A tryptophan lies on a strand of the FAS1 domain of mouse Stabilin-1, sharing the surface with a valine, a tyrosine and several histidines. That patch is our target, and we approach it with a helical minibinder of 93 residues.

Here is the target: GPGLLQQLDSVPAFRLFGEQLKHHKLVAQIEAAKAYTIFVPTNHSLETQGNNSVLGIDTVRHHVILGEALSVEVLRKGGHRNSLLGPAHWLVFYNHSGQPEVNHMPLEGPLLEAPGSSLFGLSGIL

And here is our starting binder: NKELAKEVEKKLKELKKKFGGVDEKDAKKLIELAKNAKTQEDFAKLFQQLHKVFMGVMKMLEKEGKEEDAKKARKMAQEVNKKIQKALVEMFA

This is the structural model for those sequences.
Amino acid sequence: GPGLLQQLDSVPAFRLFGEQLKHHKLVAQIEAAKAYTIFVPTNHSLETQGNNSVLGIDTVRHHVILGEALSVEVLRKGGHRNSLLGPAHWLVFYNHSGQPEVNHMPLEGPLLEAPGSSLFGLSGIL
Amino acid sequence: NKELAKEVEKKLKELKKKFGGVDEKDAKKLIELAKNAKTQEDFAKLFQQLHKVFMGVMKMLEKEGKEEDAKKARKMAQEVNKKIQKALVEMFA
Repeated sequence: GPGLLQQLDSVPAFRLFGEQLKHHKLVAQIEAAKAYTIFVPTNHSLETQGNNSVLGIDTVRHHVILGEALSVEVLRKGGHRNSLLGPAHWLVFYNHSGQPEVNHMPLEGPLLEAPGSSLFGLSGIL
Repeated sequence: NKELAKEVEKKLKELKKKFGGVDEKDAKKLIELAKNAKTQEDFAKLFQQLHKVFMGVMKMLEKEGKEEDAKKARKMAQEVNKKIQKALVEMFA
């Protein structure tokens, strides 16, 4: 699939979380998967929480799904997926009047779907 | 899960006291689902019922122009979601 670093670098709103992925050395693992979905807390959402500190690796892993590039349409249908954090560490999808949410956090900002990769801006940290 | 149901009930009482607008039938179903959750499918139903209860409160607050209260209610939903997630992990991870 497309290079994760290239995609992250092309979206300014994803810069801070992209740095977390790089810091924890997760990029190679994610790129090695046949497909992936990442819920990316936007710079705005991270700044609104009043903290630019380094996130723990397990927190960062919770934002990642390996094996599937989900579409917004799939998210709107509801359901759940295991995150990279492990079995039973779910990302739960809701349709709030047409607005997709993950674990009760609305998607925010860029919603990027490409073959093998989905990057969706998120309004907070999971 | 009796412990999860107690935690959910505590949060529902807090939600009701702070904002009102809790549908009692939906809240009762949420507590019962939490109490009886045994399978991953039960937890999936539990998450959806959580959303239904909190969406009702949030929509009411939004219609009344209480946007900050709606944000607070959303944050409470996220807190309850984390408690349910913890129980799911404890049972199945």

Every structure and effect I describe is computed, not measured. At the outset, the binder's third and fourth helices surround target Trp90 and His104, while binder Arg74 forms a salt bridge with target Glu101. All edits are to the binder, and each variant is compared with the working design, the best one so far.

We begin with Gln78→Met/Gln85→Ile/Val89→Leu, and predicted affinity goes down sharply. The glutamines, both on helix 4, hydrogen-bond to the target backbone at His104 and Trp90, respectively. Their replacements still touch the target but cannot make those bonds, which may outweigh the leucine's added contact with target Ala88.

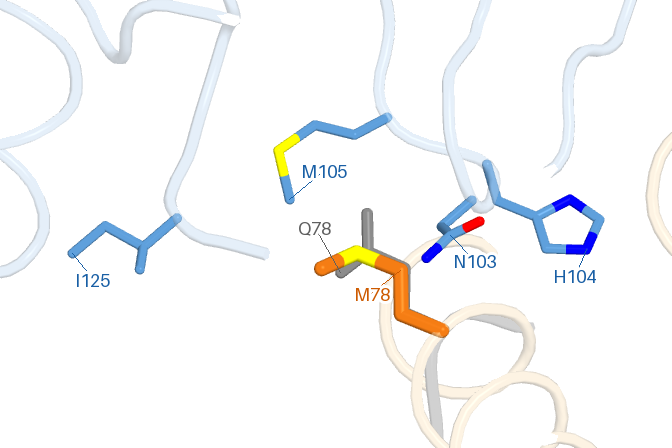
Gln78→Met, with the old side chain gray, the new one orange, and target Asn103, His104 and Met105 blue. These views use one predicted model apiece and draw its polar contacts as dashes; the text goes by what most predictions agree on, which may be fewer bonds.

His51→Val/Gln78→Leu is likely a major setback. Binder His51, on helix 3, normally rests against target Tyr94 and His104, so both edits remove polar neighbors of His104. No reliable pose emerges, leaving no new contacts to interpret.

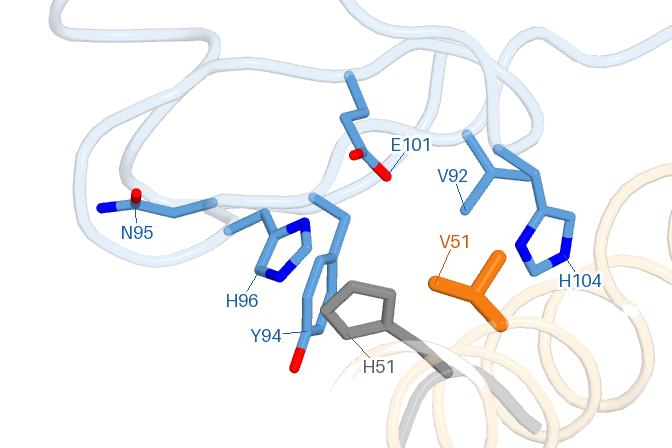
His51→Val, with target Tyr94, His96, Glu101 and His104.

Honestly, the Gln78→Phe/Leu88→Met variant looks like a step backward in the prediction. The methionine keeps leucine's partners, target Ala88 and Trp90. The phenylalanine leans on target Asn103 and Met105, but binder positions 78 and 74 both lose their bonds to the His104 backbone, a plausible cost.

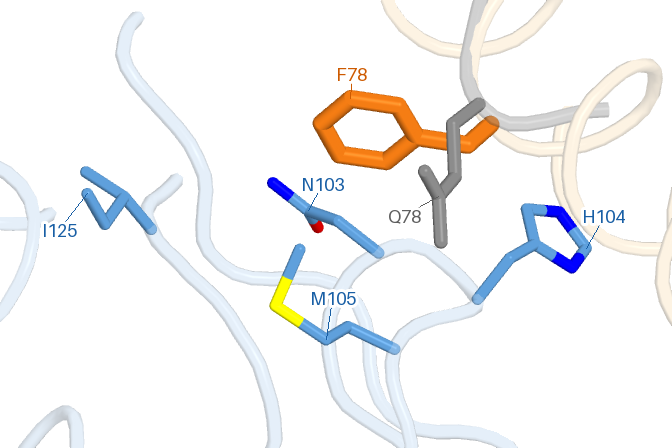
Gln78→Phe beside target Asn103, His104 and Met105.

The way I see it, Gln48→Tyr/Met55→Ser/Leu88→Tyr is a predicted loss for binding. Each newcomer makes hydrogen bonds: Tyr48 to the target backbone at Gly79 and Phe93, Ser55 to target His96, and Tyr88 to target Trp90. But binder Phe43 and Gln85 let go of Trp90, so perhaps the new bonds come at the expense of the existing fit.

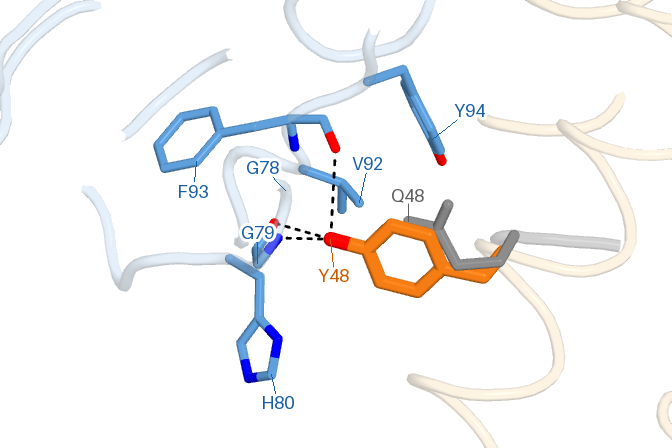
Gln48→Tyr near target Gly79, Val92, Phe93 and Tyr94.

The Gln40→Trp/Leu88→Met variant's modelled affinity is roughly maintained. Where the glutamine touches only target Trp90, the tryptophan also reaches Pro87 and Ala88, and position 88 keeps its partners. Binder Gln85 stops nestling against Trp90, which may offset the wider coverage. We keep the starting binder.

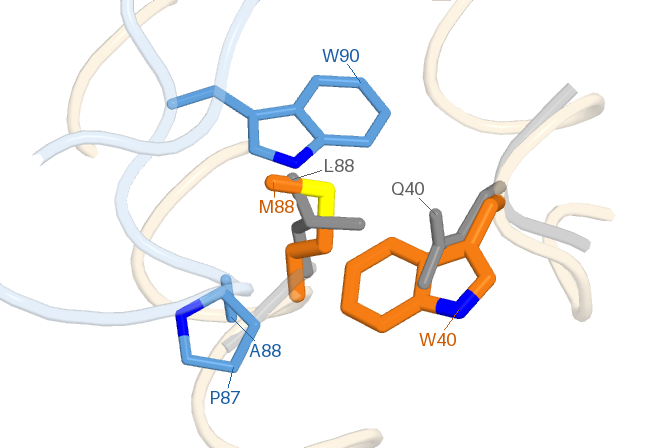
Gln40→Trp/Leu88→Met, with target Pro87, Ala88 and Trp90.

With Gln78→Ser/Leu88→Tyr, predicted affinity falls steeply. Serine may be too short to reach the target's His104 backbone, and tyrosine adds bulk where leucine meets target Trp90. That is conjecture, since this binder cannot be placed with confidence.

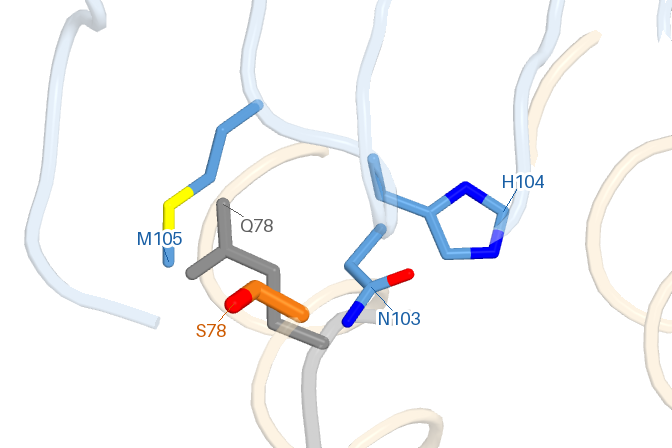
Gln78→Ser, with target Asn103, His104 and Met105.

Leu50→His/His51→Glu/Met58→Ala is likely a setback. The new His50 and Glu51 both hydrogen-bond to target His104, but Glu51 brings its negative charge close to target Glu101. The alanine gives up methionine's contact with target His96, and binder Gln85 loses hold of Trp90. Repulsion and lost packing could both contribute.

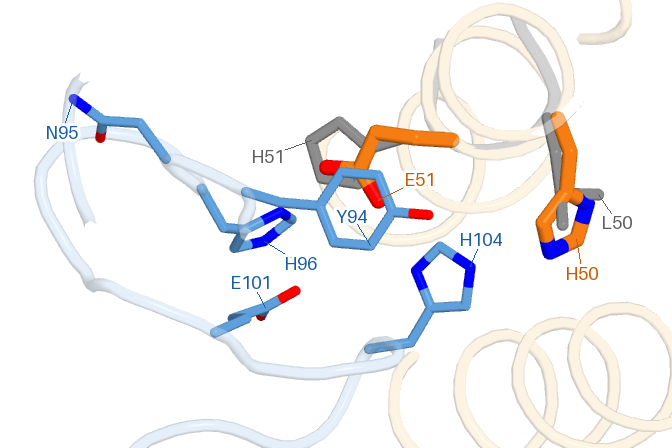
Leu50→His/His51→Glu near target Tyr94, Glu101 and His104.

Lys17→Glu/Gln40→Glu/Arg74→Met honestly looks like a long step backward in the model, and it yields no trustworthy pose. Binder Lys17, on helix 1, has no steady target partner, Gln40 touches target Trp90, and Arg74 supplies the salt bridge. I suspect the missing arginine, though the edits are not separated.

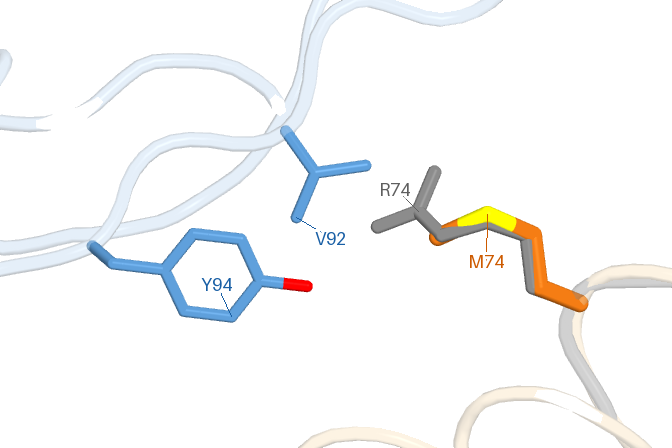
Arg74→Met, with the old binder laid onto the new pose and target Val92 and Tyr94 drawn.

As I read it, Gln40→Trp/Gln85→Tyr is a large loss for predicted binding. Tyr85 trades glutamine's hold on target Trp90 for contacts with target His62 and His89, and binder Phe43 also leaves Trp90. Trp40 makes the same contacts as in the earlier, neutral variant, so suspicion falls on the tyrosine.

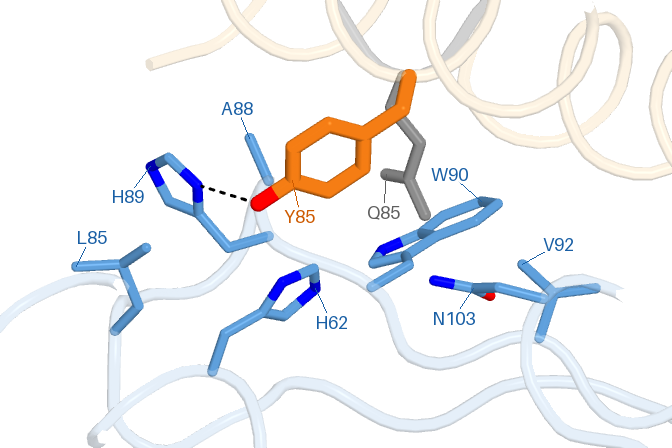
Gln85→Tyr among target His62, His89 and Trp90.

The Gln85→Phe/Phe92→Ile variant's computed affinity decreases greatly. Ile92 settles against target Ala88, which the old ring only grazes. Phe85 covers target Trp90, Val92 and Asn103 but forfeits the backbone bond, while binder Gln78 and Asn81 lose packing. A ring here may disturb how helix 4 sits.

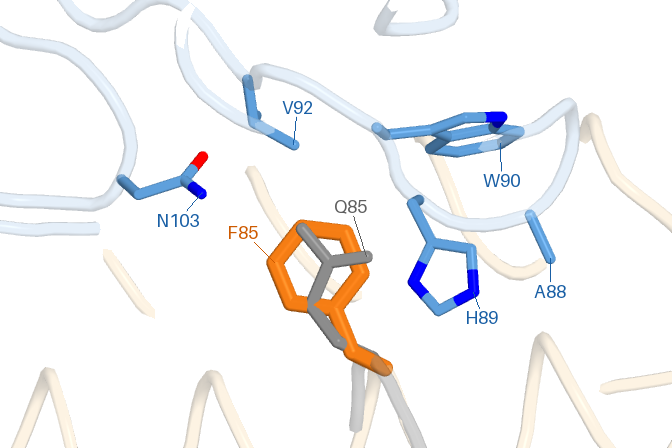
Gln85→Phe beside target Trp90, Val92 and Asn103.

For Gln40→Glu/Ala44→Tyr, predicted affinity goes up. Both helix 3 positions stay in touch with target Trp90. The tyrosine also extends to target Gly79, His80 and Val92, and hydrogen-bonds to the Gly79 backbone. Filling space that alanine cannot reach is an appealing explanation, although the glutamate may contribute. Both edits enter the working design.

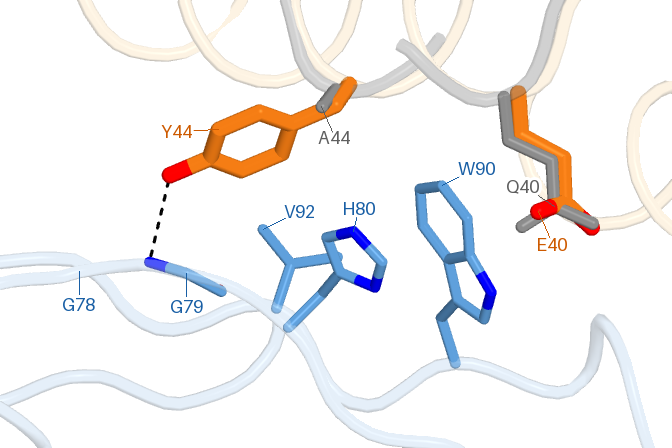
Gln40→Glu/Ala44→Tyr, with target Gly79, His80, Trp90 and Val92.

Met55→Asp/Asn81→Met is likely an improvement. Aspartate replaces a nonpolar contact with a hydrogen bond to target His96, which binder Glu62 now engages too. Met81 keeps asparagine's partners, target Asn103 and His104, and adds Val92 and Tyr94. Acids suit a histidine and methionine suits those hydrophobic neighbors, apparently enough to cover losses that include binder Gln85's backbone bond. We carry both edits forward.

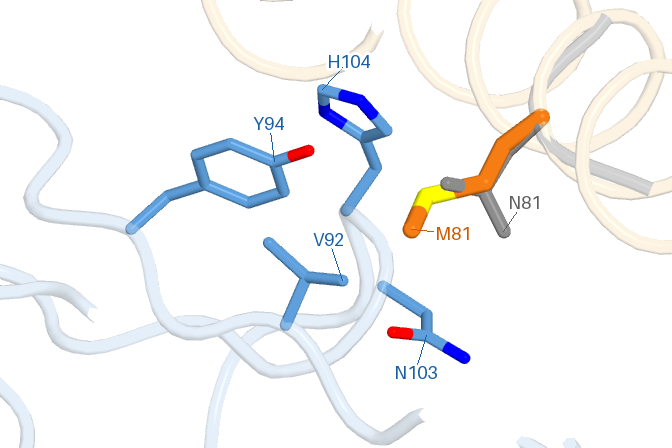
Asn81→Met among target Val92, Tyr94, Asn103 and His104.

Frankly, the prediction for Arg74→Met/Met91→Asn looks like a step backward. Met74 still touches target Pro106 but cannot pair with Glu101, and binder Glu62 releases target His96. Position 91 has no lasting target contact before or after, so the lost salt bridge is the likelier cause.

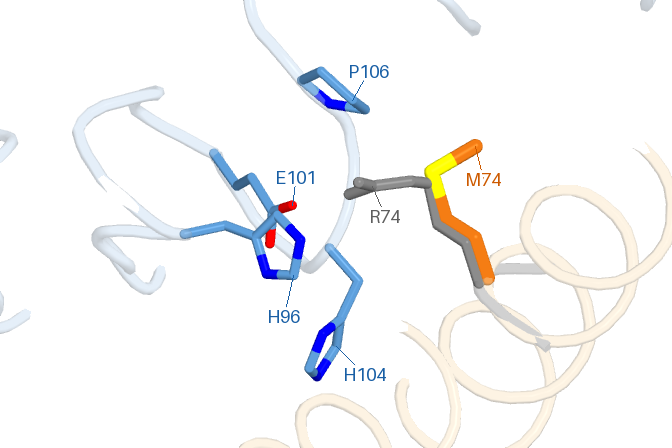
Arg74→Met near target Glu101, His104 and Pro106.

To my eye, Arg74→His/Gln78→Tyr/Val89→Asn is a heavy predicted loss for binding. It replaces the arginine of the salt bridge, a glutamine bonded to the target's His104 backbone, and a valine lying against target Ala88 and His89. The resulting pose is too uncertain to show which matters most.

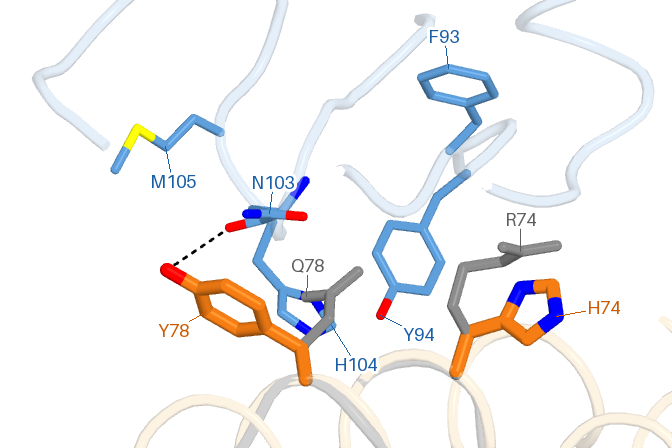
Arg74→His/Gln78→Tyr, with the old binder overlaid on the new pose and target Tyr94, Asn103, His104 and Met105 drawn.

The His51→Tyr/Met81→Leu variant's expected affinity holds about steady. Tyr51 preserves histidine's contacts with target Tyr94 and His104 and bonds to His96, but other binder contacts with His96 disappear. Leu81 lacks methionine's reach to target Val92 and Tyr94. Gains and losses seem to cancel, and the working design stands.

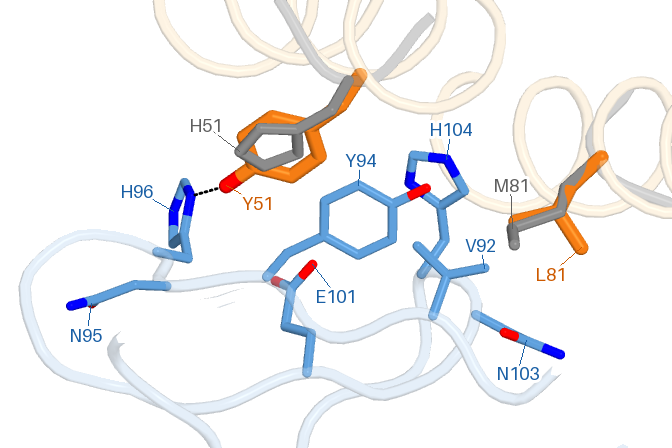
His51→Tyr/Met81→Leu, with target Tyr94, His96, Asn103 and His104.

With Met60→Lys/Met76→Leu/Met81→His, predicted affinity goes up slightly. His81 gives up target Tyr94, retains Val92, Asn103 and His104, and adds a hydrogen bond to Asn103. That bond may be the benefit, since positions 60 and 76 make no steady target contact, though they could act indirectly. All three edits are kept.

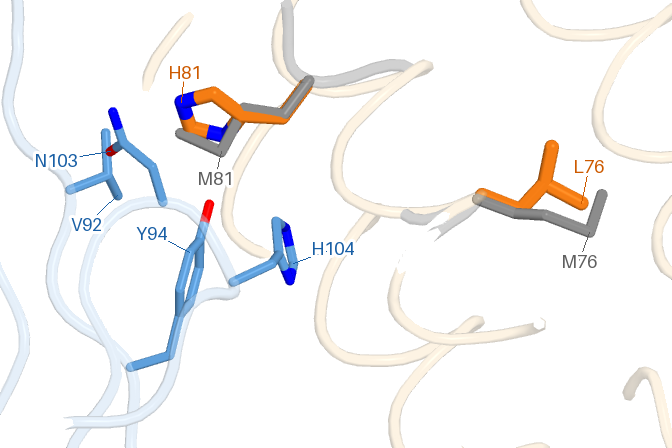
Met76→Leu/Met81→His, with target Val92, Tyr94, Asn103 and His104.

That working design is our overall best: NKELAKEVEKKLKELKKKFGGVDEKDAKKLIELAKNAKTEEDFYKLFQQLHKVFDGVMKKLEKEGKEEDAKKARKLAQEVHKKIQKALVEMFA

Relative to the start, it carries Gln40→Glu/Ala44→Tyr/Met55→Asp/Met60→Lys/Met76→Leu/Asn81→His and is predicted to bind far better. Its interface is modelled with confidence, and binder Gln85 again bonds to the target backbone, at Ala88 and Trp90.

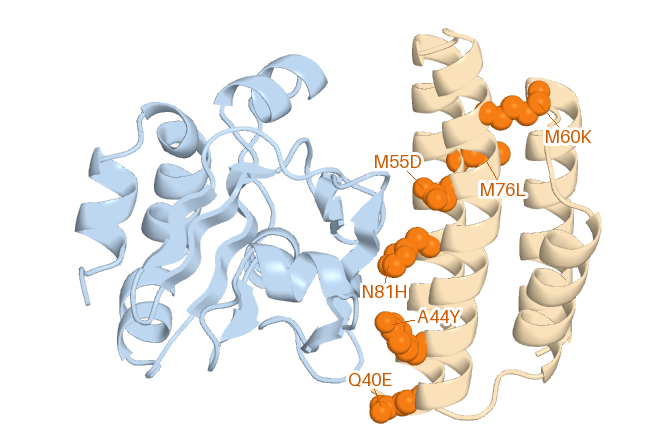
The final complex, with the target pale blue, the binder pale orange, and side chains that differ from the start as orange spheres.

So what does this target want? Around its Trp90, the predictions favor hydrophobic cover from binder Phe43, Phe47 and Leu88, with Tyr44, introduced alongside Glu40, reaching the target's Gly79 loop. Near target His96, they favor acidic hydrogen-bond partners at binder positions 55 and 62. Position 81 accepts methionine, leucine or histidine against target Asn103 and His104, with a slight edge for the variant carrying histidine.

They also favor keeping the polar residues of helix 4: Arg74 for target Glu101, and Gln78 and Gln85 for the target backbone. Every variant replacing one of these fares worse, though always in company with other edits. On this computed evidence, avoid trading them for greasy or aromatic side chains, be wary of an acid at position 51 beside target Glu101, and judge each new contact by what it displaces.